A leucine sits on a loop of the target, a tail protein from a viral metagenome, and a nanobody gathers several side chains around it. Next door, the nanobody's CDR3 loop pairs with one of the target's strands, while CDR2 meets a patch of acidic residues. The structures and binding effects described here all come from computation, not from experiment.

The target, possibly a single domain of the protein: MANVIDKDPIVLDTFTANVTIKSTQIRIRKIVLIGAATDVACLEDADGNHIAILKSLGAISELDFGKSGKLFSGLSFNYDDINSGLGSGDYILIYLA

The starting nanobody: QVQLQESGGGTVQPGGSLKLSCSAAPETGFRLLEMGWFRQAPGQEREFVAGIFIKYDITYYADSVKGRFTISRDNAMNAVYLQMNSVKAEDTAVYYCAAIGPSESSGTYVEDEYWGQGTQVTVSS

Folding the sequences together gives this model.
Amino acid sequence: MANVIDKDPIVLDTFTANVTIKSTQIRIRKIVLIGAATDVACLEDADGNHIAILKSLGAISELDFGKSGKLFSGLSFNYDDINSGLGSGDYILIYLA
Amino acid sequence: QVQLQESGGGTVQPGGSLKLSCSAAPETGFRLLEMGWFRQAPGQEREFVAGIFIKYDITYYADSVKGRFTISRDNAMNAVYLQMNSVKAEDTAVYYCAAIGPSESSGTYVEDEYWGQGTQVTVSS
């Protein structure tokens, strides 16, 4: 499996290394976590600031910014950060506006 | 902040039924994304029982309770219920209500976990 960072939606399915998805501005419509109980997914901007932290009780979690989306100063995944429980069979889907 | 309060626990005979309730306070002005139930027996890890993703009204269950337990909710009251039918001795546990609610702090969009204090369910003959 491999991350897909050049399409809408962006698909993260590999959580063993840092991923720079976009180093400049990006407008995100929603973020979906597909995972098991107690999973935590954290996304950062280009400066390493936390922009979204999603949690799942059982199967799915969603942060929805609306049709117009929310503008962020970049997007990355930091393997060593507060992410927890993410592994094979889990997905982070990032839908662009 | 959200506070969760469980009720309805007690003693029930094998094959019997019990209904647990969980309410979230404050009731108005707060938006929950997901609610559910976990349980923990002495000496065991806490385990998922049932959950509901509120926006799409999607319910999901641990295999051990499928067909016996039903989760439901009351939109007006920010409340969730667990109907426990055909209970077995292995259902004996403290049952915890859990919820996921959104928050934002300093530009970070966060989904926070909230937990109740637990309610005891004892299945005994």

That leucine is Leu57. Numbering runs sequentially along each chain, with no antibody scheme. Each trial alters the best design so far, the incumbent, and is judged against it.

The binder's Ser105, in CDR3, has no lasting contact with the target. Is S105T a favourable change? It is predicted to be neutral. Threonine makes no lasting contact either, so its extra methyl group probably has nothing to work with. The starting design stays.

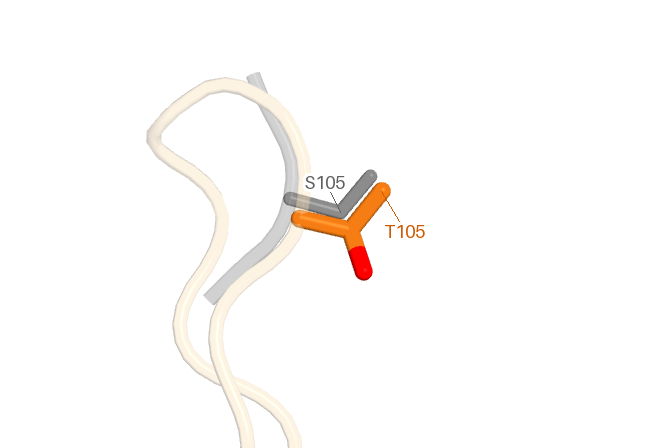
S105T, with no target residue near enough to draw; in the close-ups the old side chain is gray, the new one orange and the target's residues blue. Dashes in these pictures mark polar contacts in a single prediction; some don't hold up in repeat predictions, and the text doesn't count them.

Further along CDR3, Val110 rests against the target's Ile53. What happens if we go with V110F? Predicted binding gets much weaker, and the nanobody has no reliable placement. An aromatic ring may be too bulky beside the paired strands, which valine's branched shape suits well.

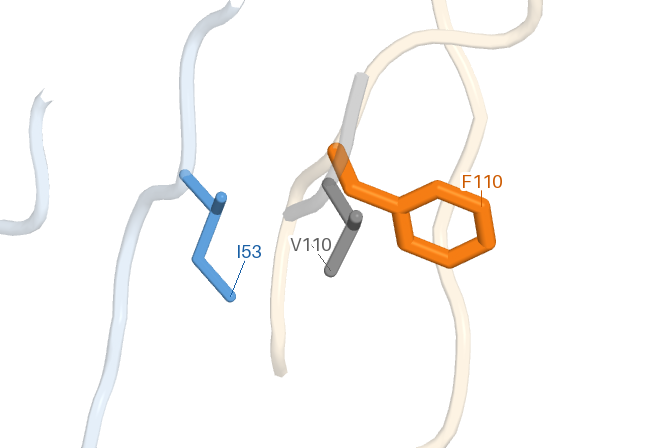
V110F beside the target's Ile53.

Gly36 in CDR1 just grazes the target's Leu57, and Asp112 in CDR3 has no steady partner. Is G36K+D112E an upgrade over the incumbent? No, it is a large predicted downgrade, with an uncertain pose. A long, charged lysine could crowd the leucine, though the two changes cannot be judged separately.

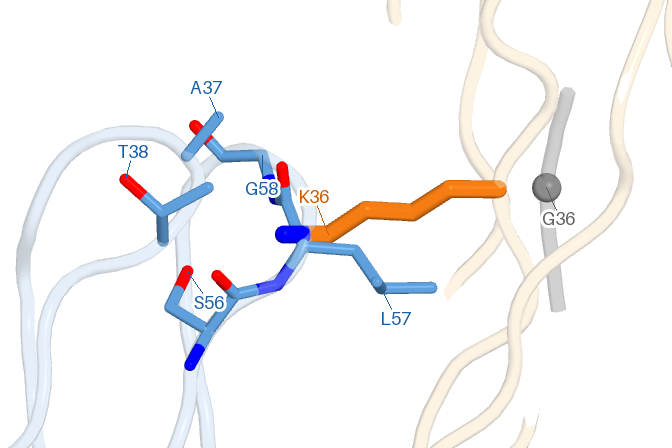
G36K laid onto the earlier design's pose, near the target's Ala37, Ser56, Leu57 and Gly58.

The binder's Lys55, in CDR2, forms salt bridges with the target's Glu62 and Asp64. What happens when the nanobody carries K55R? Binding is expected to deteriorate, and no convincing arrangement emerges. Arginine keeps the positive charge, so the trouble may be fitting its broad, flat tip between the acids.

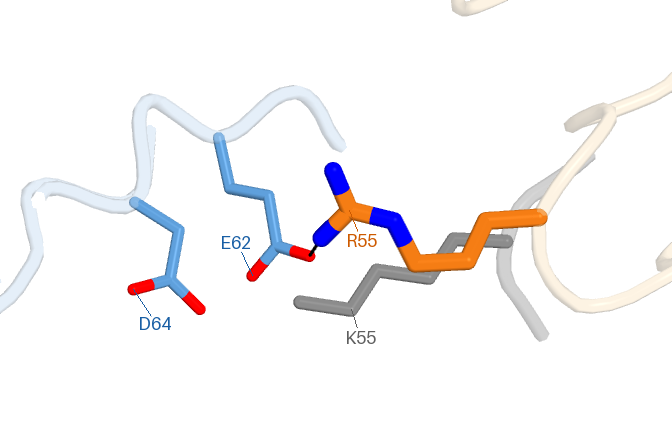
K55R with the target's Glu62 and Asp64.

Its neighbour Tyr56 lies against the target's Glu62 and hydrogen-bonds to it. Does Y56P increase binding, decrease it or leave it unchanged? Predicted binding decreases sharply, and the pose becomes doubtful. Proline offers neither the aromatic face nor the hydroxyl, and it may also distort CDR2.

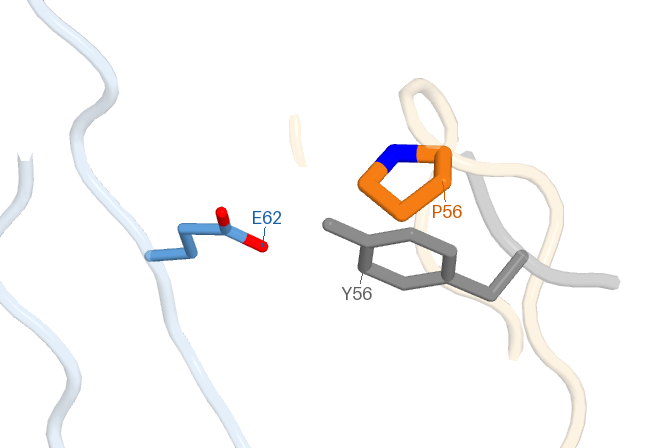
Y56P near the target's Glu62.

Phe53 in CDR2 touches the target's Ile60 and Ser61. Tyr109 in CDR3 pairs its backbone with the target's Ile51 and Ile53, nestles against Phe65, Lys70 and Phe72, and hydrogen-bonds to Lys70. With F53R+Y109D, would the binder hold on more firmly? No, far less firmly in the prediction, which settles on no trustworthy pose. Both changes put a charge where a ring met largely nonpolar surface, and either could be responsible.

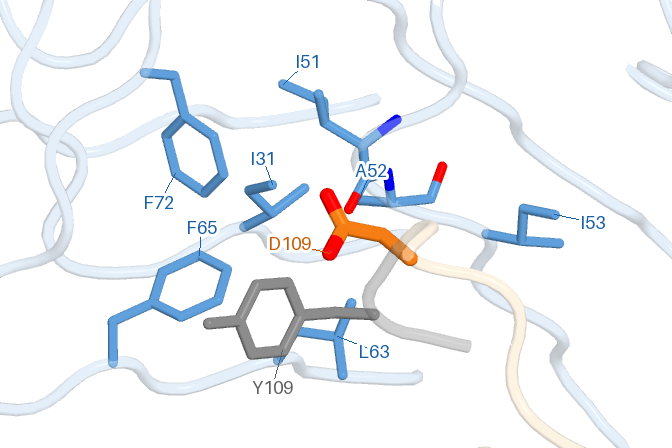
Y109D laid onto the earlier design's pose, among the target's Ile51, Ile53, Leu63, Phe65 and Phe72.

Back at the binder's Tyr56, with its packing and hydrogen bond to the target's Glu62, is Y56F favourable? No, it is predicted to be strongly unfavourable, and the complex is poorly defined. Only the hydroxyl is removed, which suggests that a ring alone is not enough beside this carboxylate.

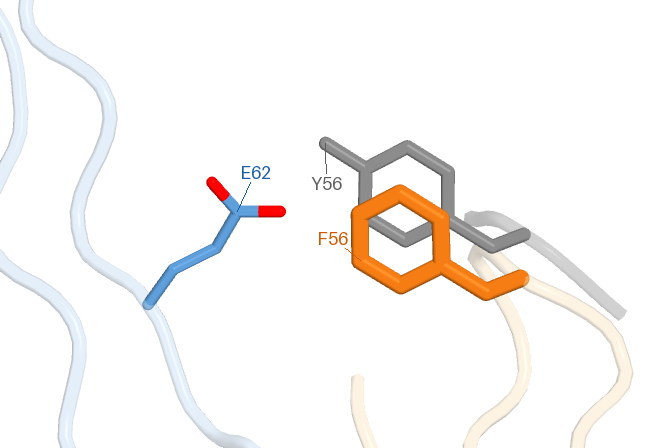
Y56F next to the target's Glu62.

Ala99 in CDR3 only brushes the target's Leu57. What does A99F do to binding? It gets weaker in the model, and the nanobody's position is unclear. The old contact is too slight to explain much, though a ring may not fit at the base of the loop.

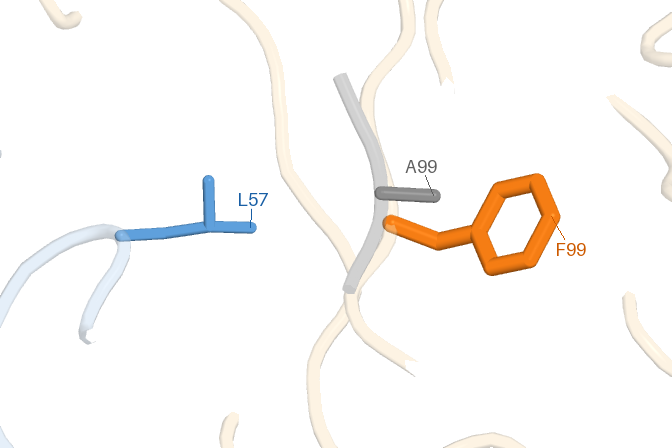
A99F near the target's Leu57.

Leu33 in CDR1 makes only glancing contact with the target's Glu62. Is L33H an upgrade? No, it is a predicted downgrade, without a dependable pose. The contacts do not say why, but a polar ring might disturb the local packing that leucine provides.

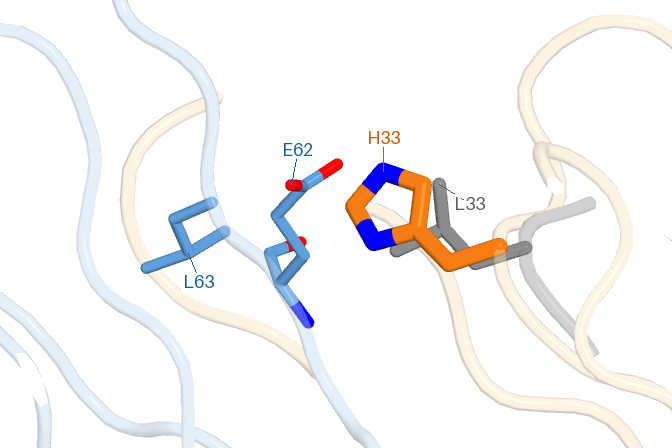
L33H with the target's Glu62 and Leu63.

Glu111 in CDR3 pairs its backbone with the target's Ile53, leans on Leu54 and Leu63, and hydrogen-bonds to Ser61 and the backbone of Lys55. What happens when the binder carries E111Q? Predicted binding improves greatly, and this becomes the incumbent.

Gln111 pairs backbone to backbone with both Ile53 and Lys55 of the target, keeps the Leu63 contact and hydrogen-bonds to the backbone of Glu62. An amide can donate a hydrogen bond where a carboxylate cannot, and a neutral group is probably easier to bury here. Elsewhere, the binder's Leu33 settles onto the target's Ser61 and Glu62, and its Ile100 reaches the target's Lys55, while framework Phe48 leaves the target's Gly58.

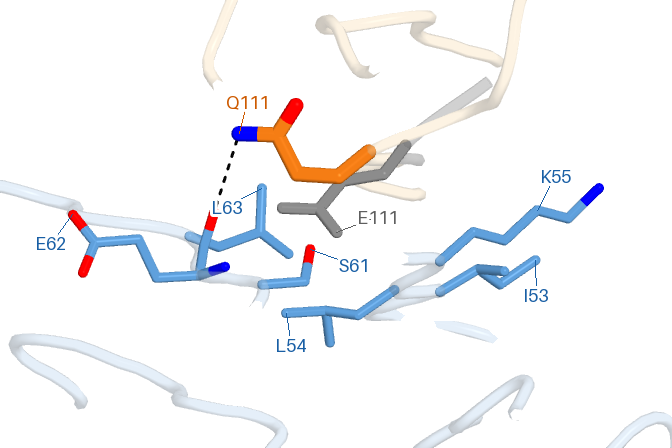
E111Q among the target's Ile53, Leu54, Lys55, Ser61, Glu62 and Leu63.

Tyr60 in CDR2 sits against the target's Gly58, and Gly107 in CDR3 skims the target's His50 and Ile51. Does Y60P+G107L raise binding, lower it or leave it alone? Predicted binding falls steeply, with no clear docking arrangement. Proline could disrupt the binder's strand, and leucine could block a turn that needs glycine's flexibility. The trial does not distinguish them.

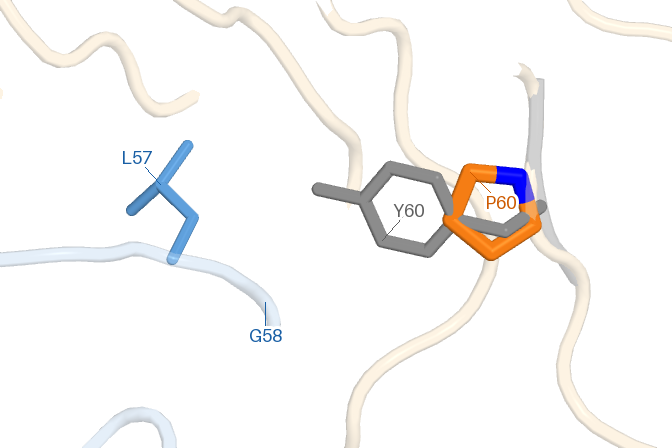
Y60P laid onto the earlier design's pose, by the target's Leu57 and Gly58.

The binder's Phe53 now rests on the target's Ile60, while Gln111 ties into the target's Ile53, Lys55, Glu62 and Leu63. Would F53K+Q111N give a firmer hold? No, the modelled hold is much weaker and the pose unreliable. Asparagine may be too short to reach the Glu62 backbone, and lysine brings charge to a greasy contact. Either could account for the loss.

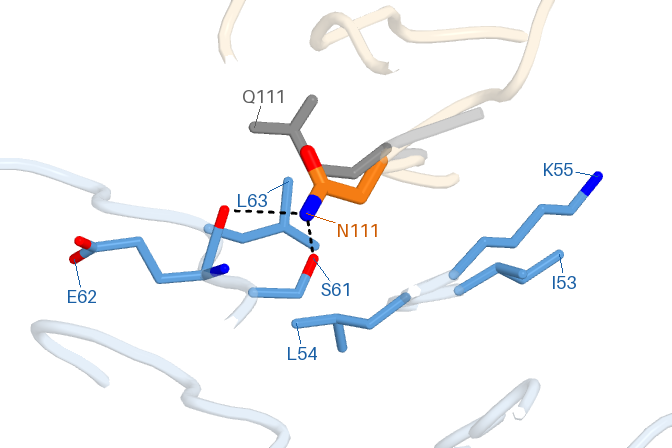
Q111N with the target's Ile53, Lys55, Ser61, Glu62 and Leu63.

The binder's Tyr56 still hydrogen-bonds to the target's Glu62. Is Y56S a favourable change? No, it is predicted to be unfavourable. Serine makes no stable contact, and the binder's Lys55 also loses its salt bridge to Glu62. Taken with proline and phenylalanine, this suggests that the position needs a hydroxyl held out at tyrosine's reach.

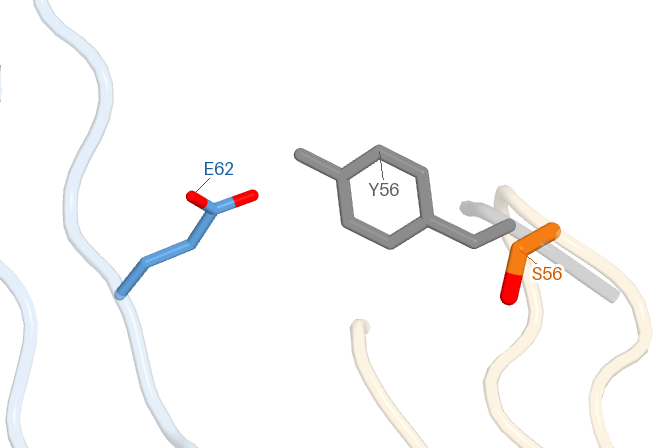
Y56S near the target's Glu62.

What happens if we go with F53L, replacing the binder's ring that rests on the target's Ile60? Predicted binding improves, and the change is carried forward. Leu53 packs against the target's Ala59, although the binder's Glu34 gives up a hydrogen bond to the backbone of the target's Leu57. A smaller side chain that is still hydrophobic may simply fit this surface better.

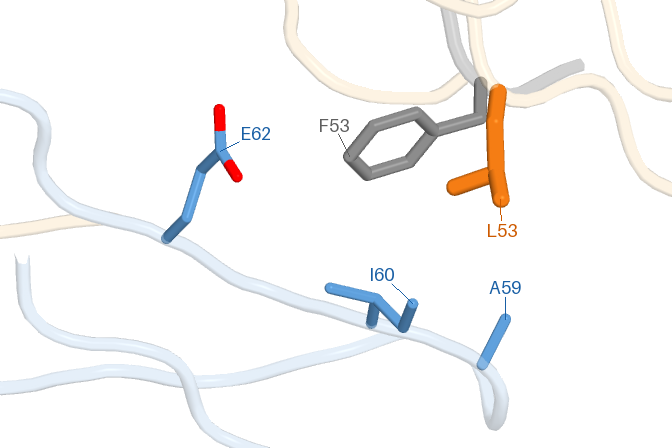
F53L with the target's Ala59, Ile60 and Glu62.

Alongside its backbone pairing, the binder's Tyr109 now contacts the target's Leu63, Phe65, Lys70 and Phe72. Asp112 has by now formed a salt bridge with the target's Lys55. Is Y109A+D112E an upgrade? No, it is a major predicted downgrade, and the placement is uncertain. Alanine would leave a hydrophobic hollow unfilled, though the longer acid could also upset the salt bridge.

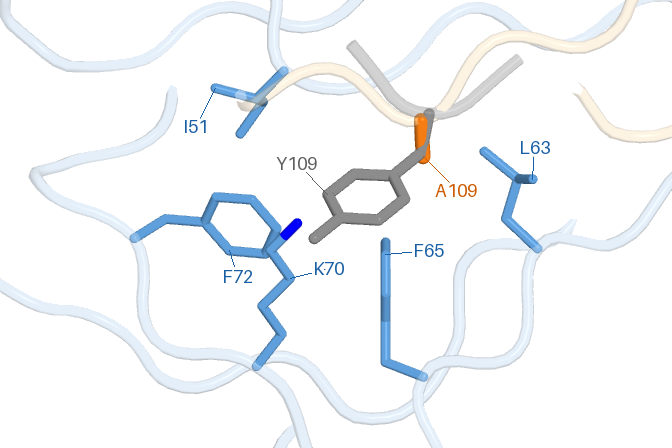
Y109A among the target's Ile51, Leu63, Phe65, Lys70 and Phe72.

The binder's Tyr109 also hydrogen-bonds to the target's Lys70, and Gln111 to the backbone of the target's Glu62. What happens when the nanobody carries Y109F+Q111R? Binding is expected to deteriorate badly, and no credible pose results. Phenylalanine lacks the hydroxyl, while arginine brings bulk and charge to a close-fitting spot. Neither can be singled out.

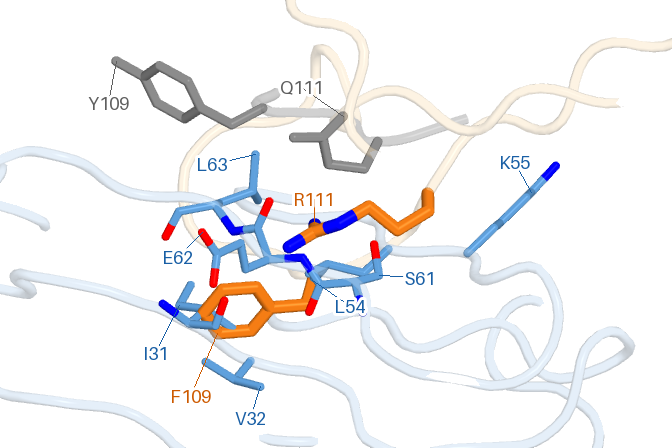
Y109F+Q111R laid onto the earlier design's pose, with the target's Leu54, Lys55, Ser61, Glu62 and Leu63.

Ile100 in CDR3 covers the target's Lys55, Ser56 and Leu57, while Gln111 pairs with the backbone of the target's Ile53 and Lys55. Does I100A+Q111D increase binding, decrease it or make no difference? Predicted binding decreases greatly.

Ala100 touches only Leu57. Asp111 hydrogen-bonds to the target's Ser61 and the Glu62 backbone but loses the pairing with Lys55. The binder's Leu33 and Asp112 also lose packing, and new contacts from Phe48, Tyr60 and Trp115 on the target's Leu57 loop evidently do not compensate. Both the smaller side chain and the restored negative charge may contribute.

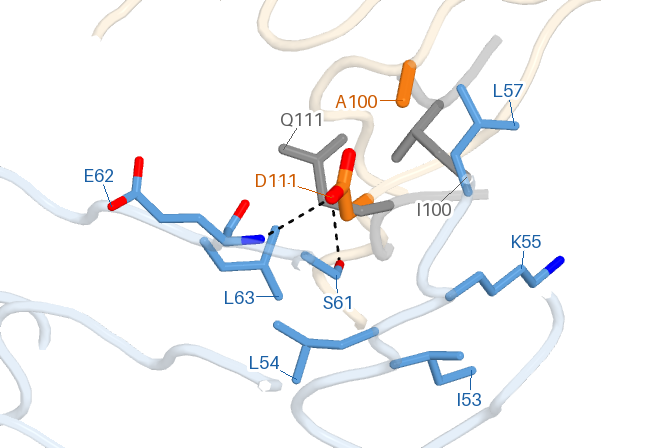
I100A+Q111D with the target's Ile53, Lys55, Leu57, Ser61, Glu62 and Leu63.

Glu34 in CDR1 lies against the target's Leu57, and Val110 against the target's Ile53. With E34D+V110I, would the binder hold on more firmly? Yes, more firmly according to the prediction, and both changes are kept. Each new residue keeps its predecessor's partner, so the contacts do not explain the gain. Isoleucine may add packing while preserving valine's branched shape, but the credit cannot be divided.

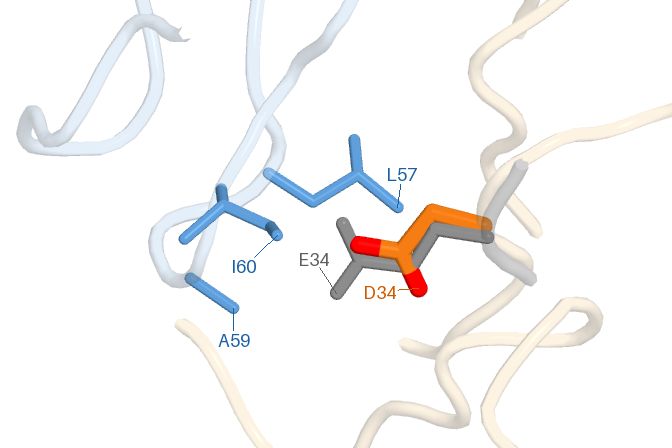
E34D near the target's Leu57, Ala59 and Ile60.

The best design overall carries E34D+F53L+V110I+E111Q. Its interface is modelled with confidence, and it is predicted to bind far better than the start.

Its sequence: QVQLQESGGGTVQPGGSLKLSCSAAPETGFRLLDMGWFRQAPGQEREFVAGILIKYDITYYADSVKGRFTISRDNAMNAVYLQMNSVKAEDTAVYYCAAIGPSESSGTYIQDEYWGQGTQVTVSS

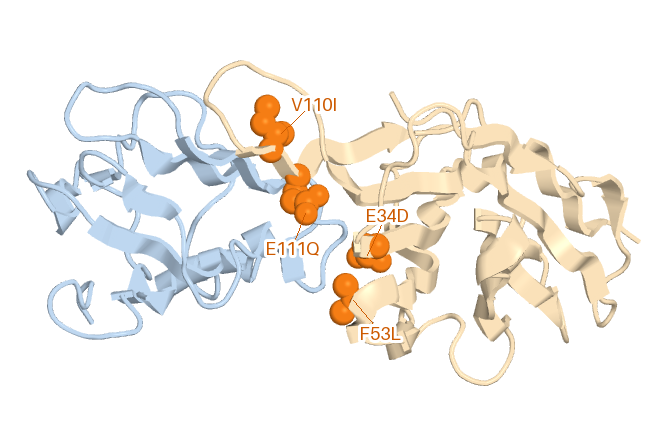
The final complex, with the target pale blue, the binder pale orange and the side chains that differ from the start as orange spheres.

So what does this target want from a binder? The predictions favour a CDR3 that pairs with the target's strand from Ile51 to Lys55. Along that loop, they favour tyrosine at 109 against the target's Leu63, Phe65 and Phe72, a branched aliphatic residue at 110, and above all neutral glutamine at 111 in place of glutamate.

Around the target's Leu57, the favoured design places Asp34, Phe38, Ala98 and Ile100. In CDR2, the predictions prefer leucine at 53 for the target's Ala59 and Ile60, lysine at 55 for its Glu62 and Asp64, and tyrosine at 56 to reach Glu62 with a hydroxyl.

They disfavour phenylalanine at binder positions 99 and 110, histidine at 33, arginine at 55 and every replacement tried at 56. With less certainty, since these changes came in pairs, they also argue against a positive charge at 53, a lysine at 36 and giving up either Tyr109 or Gln111.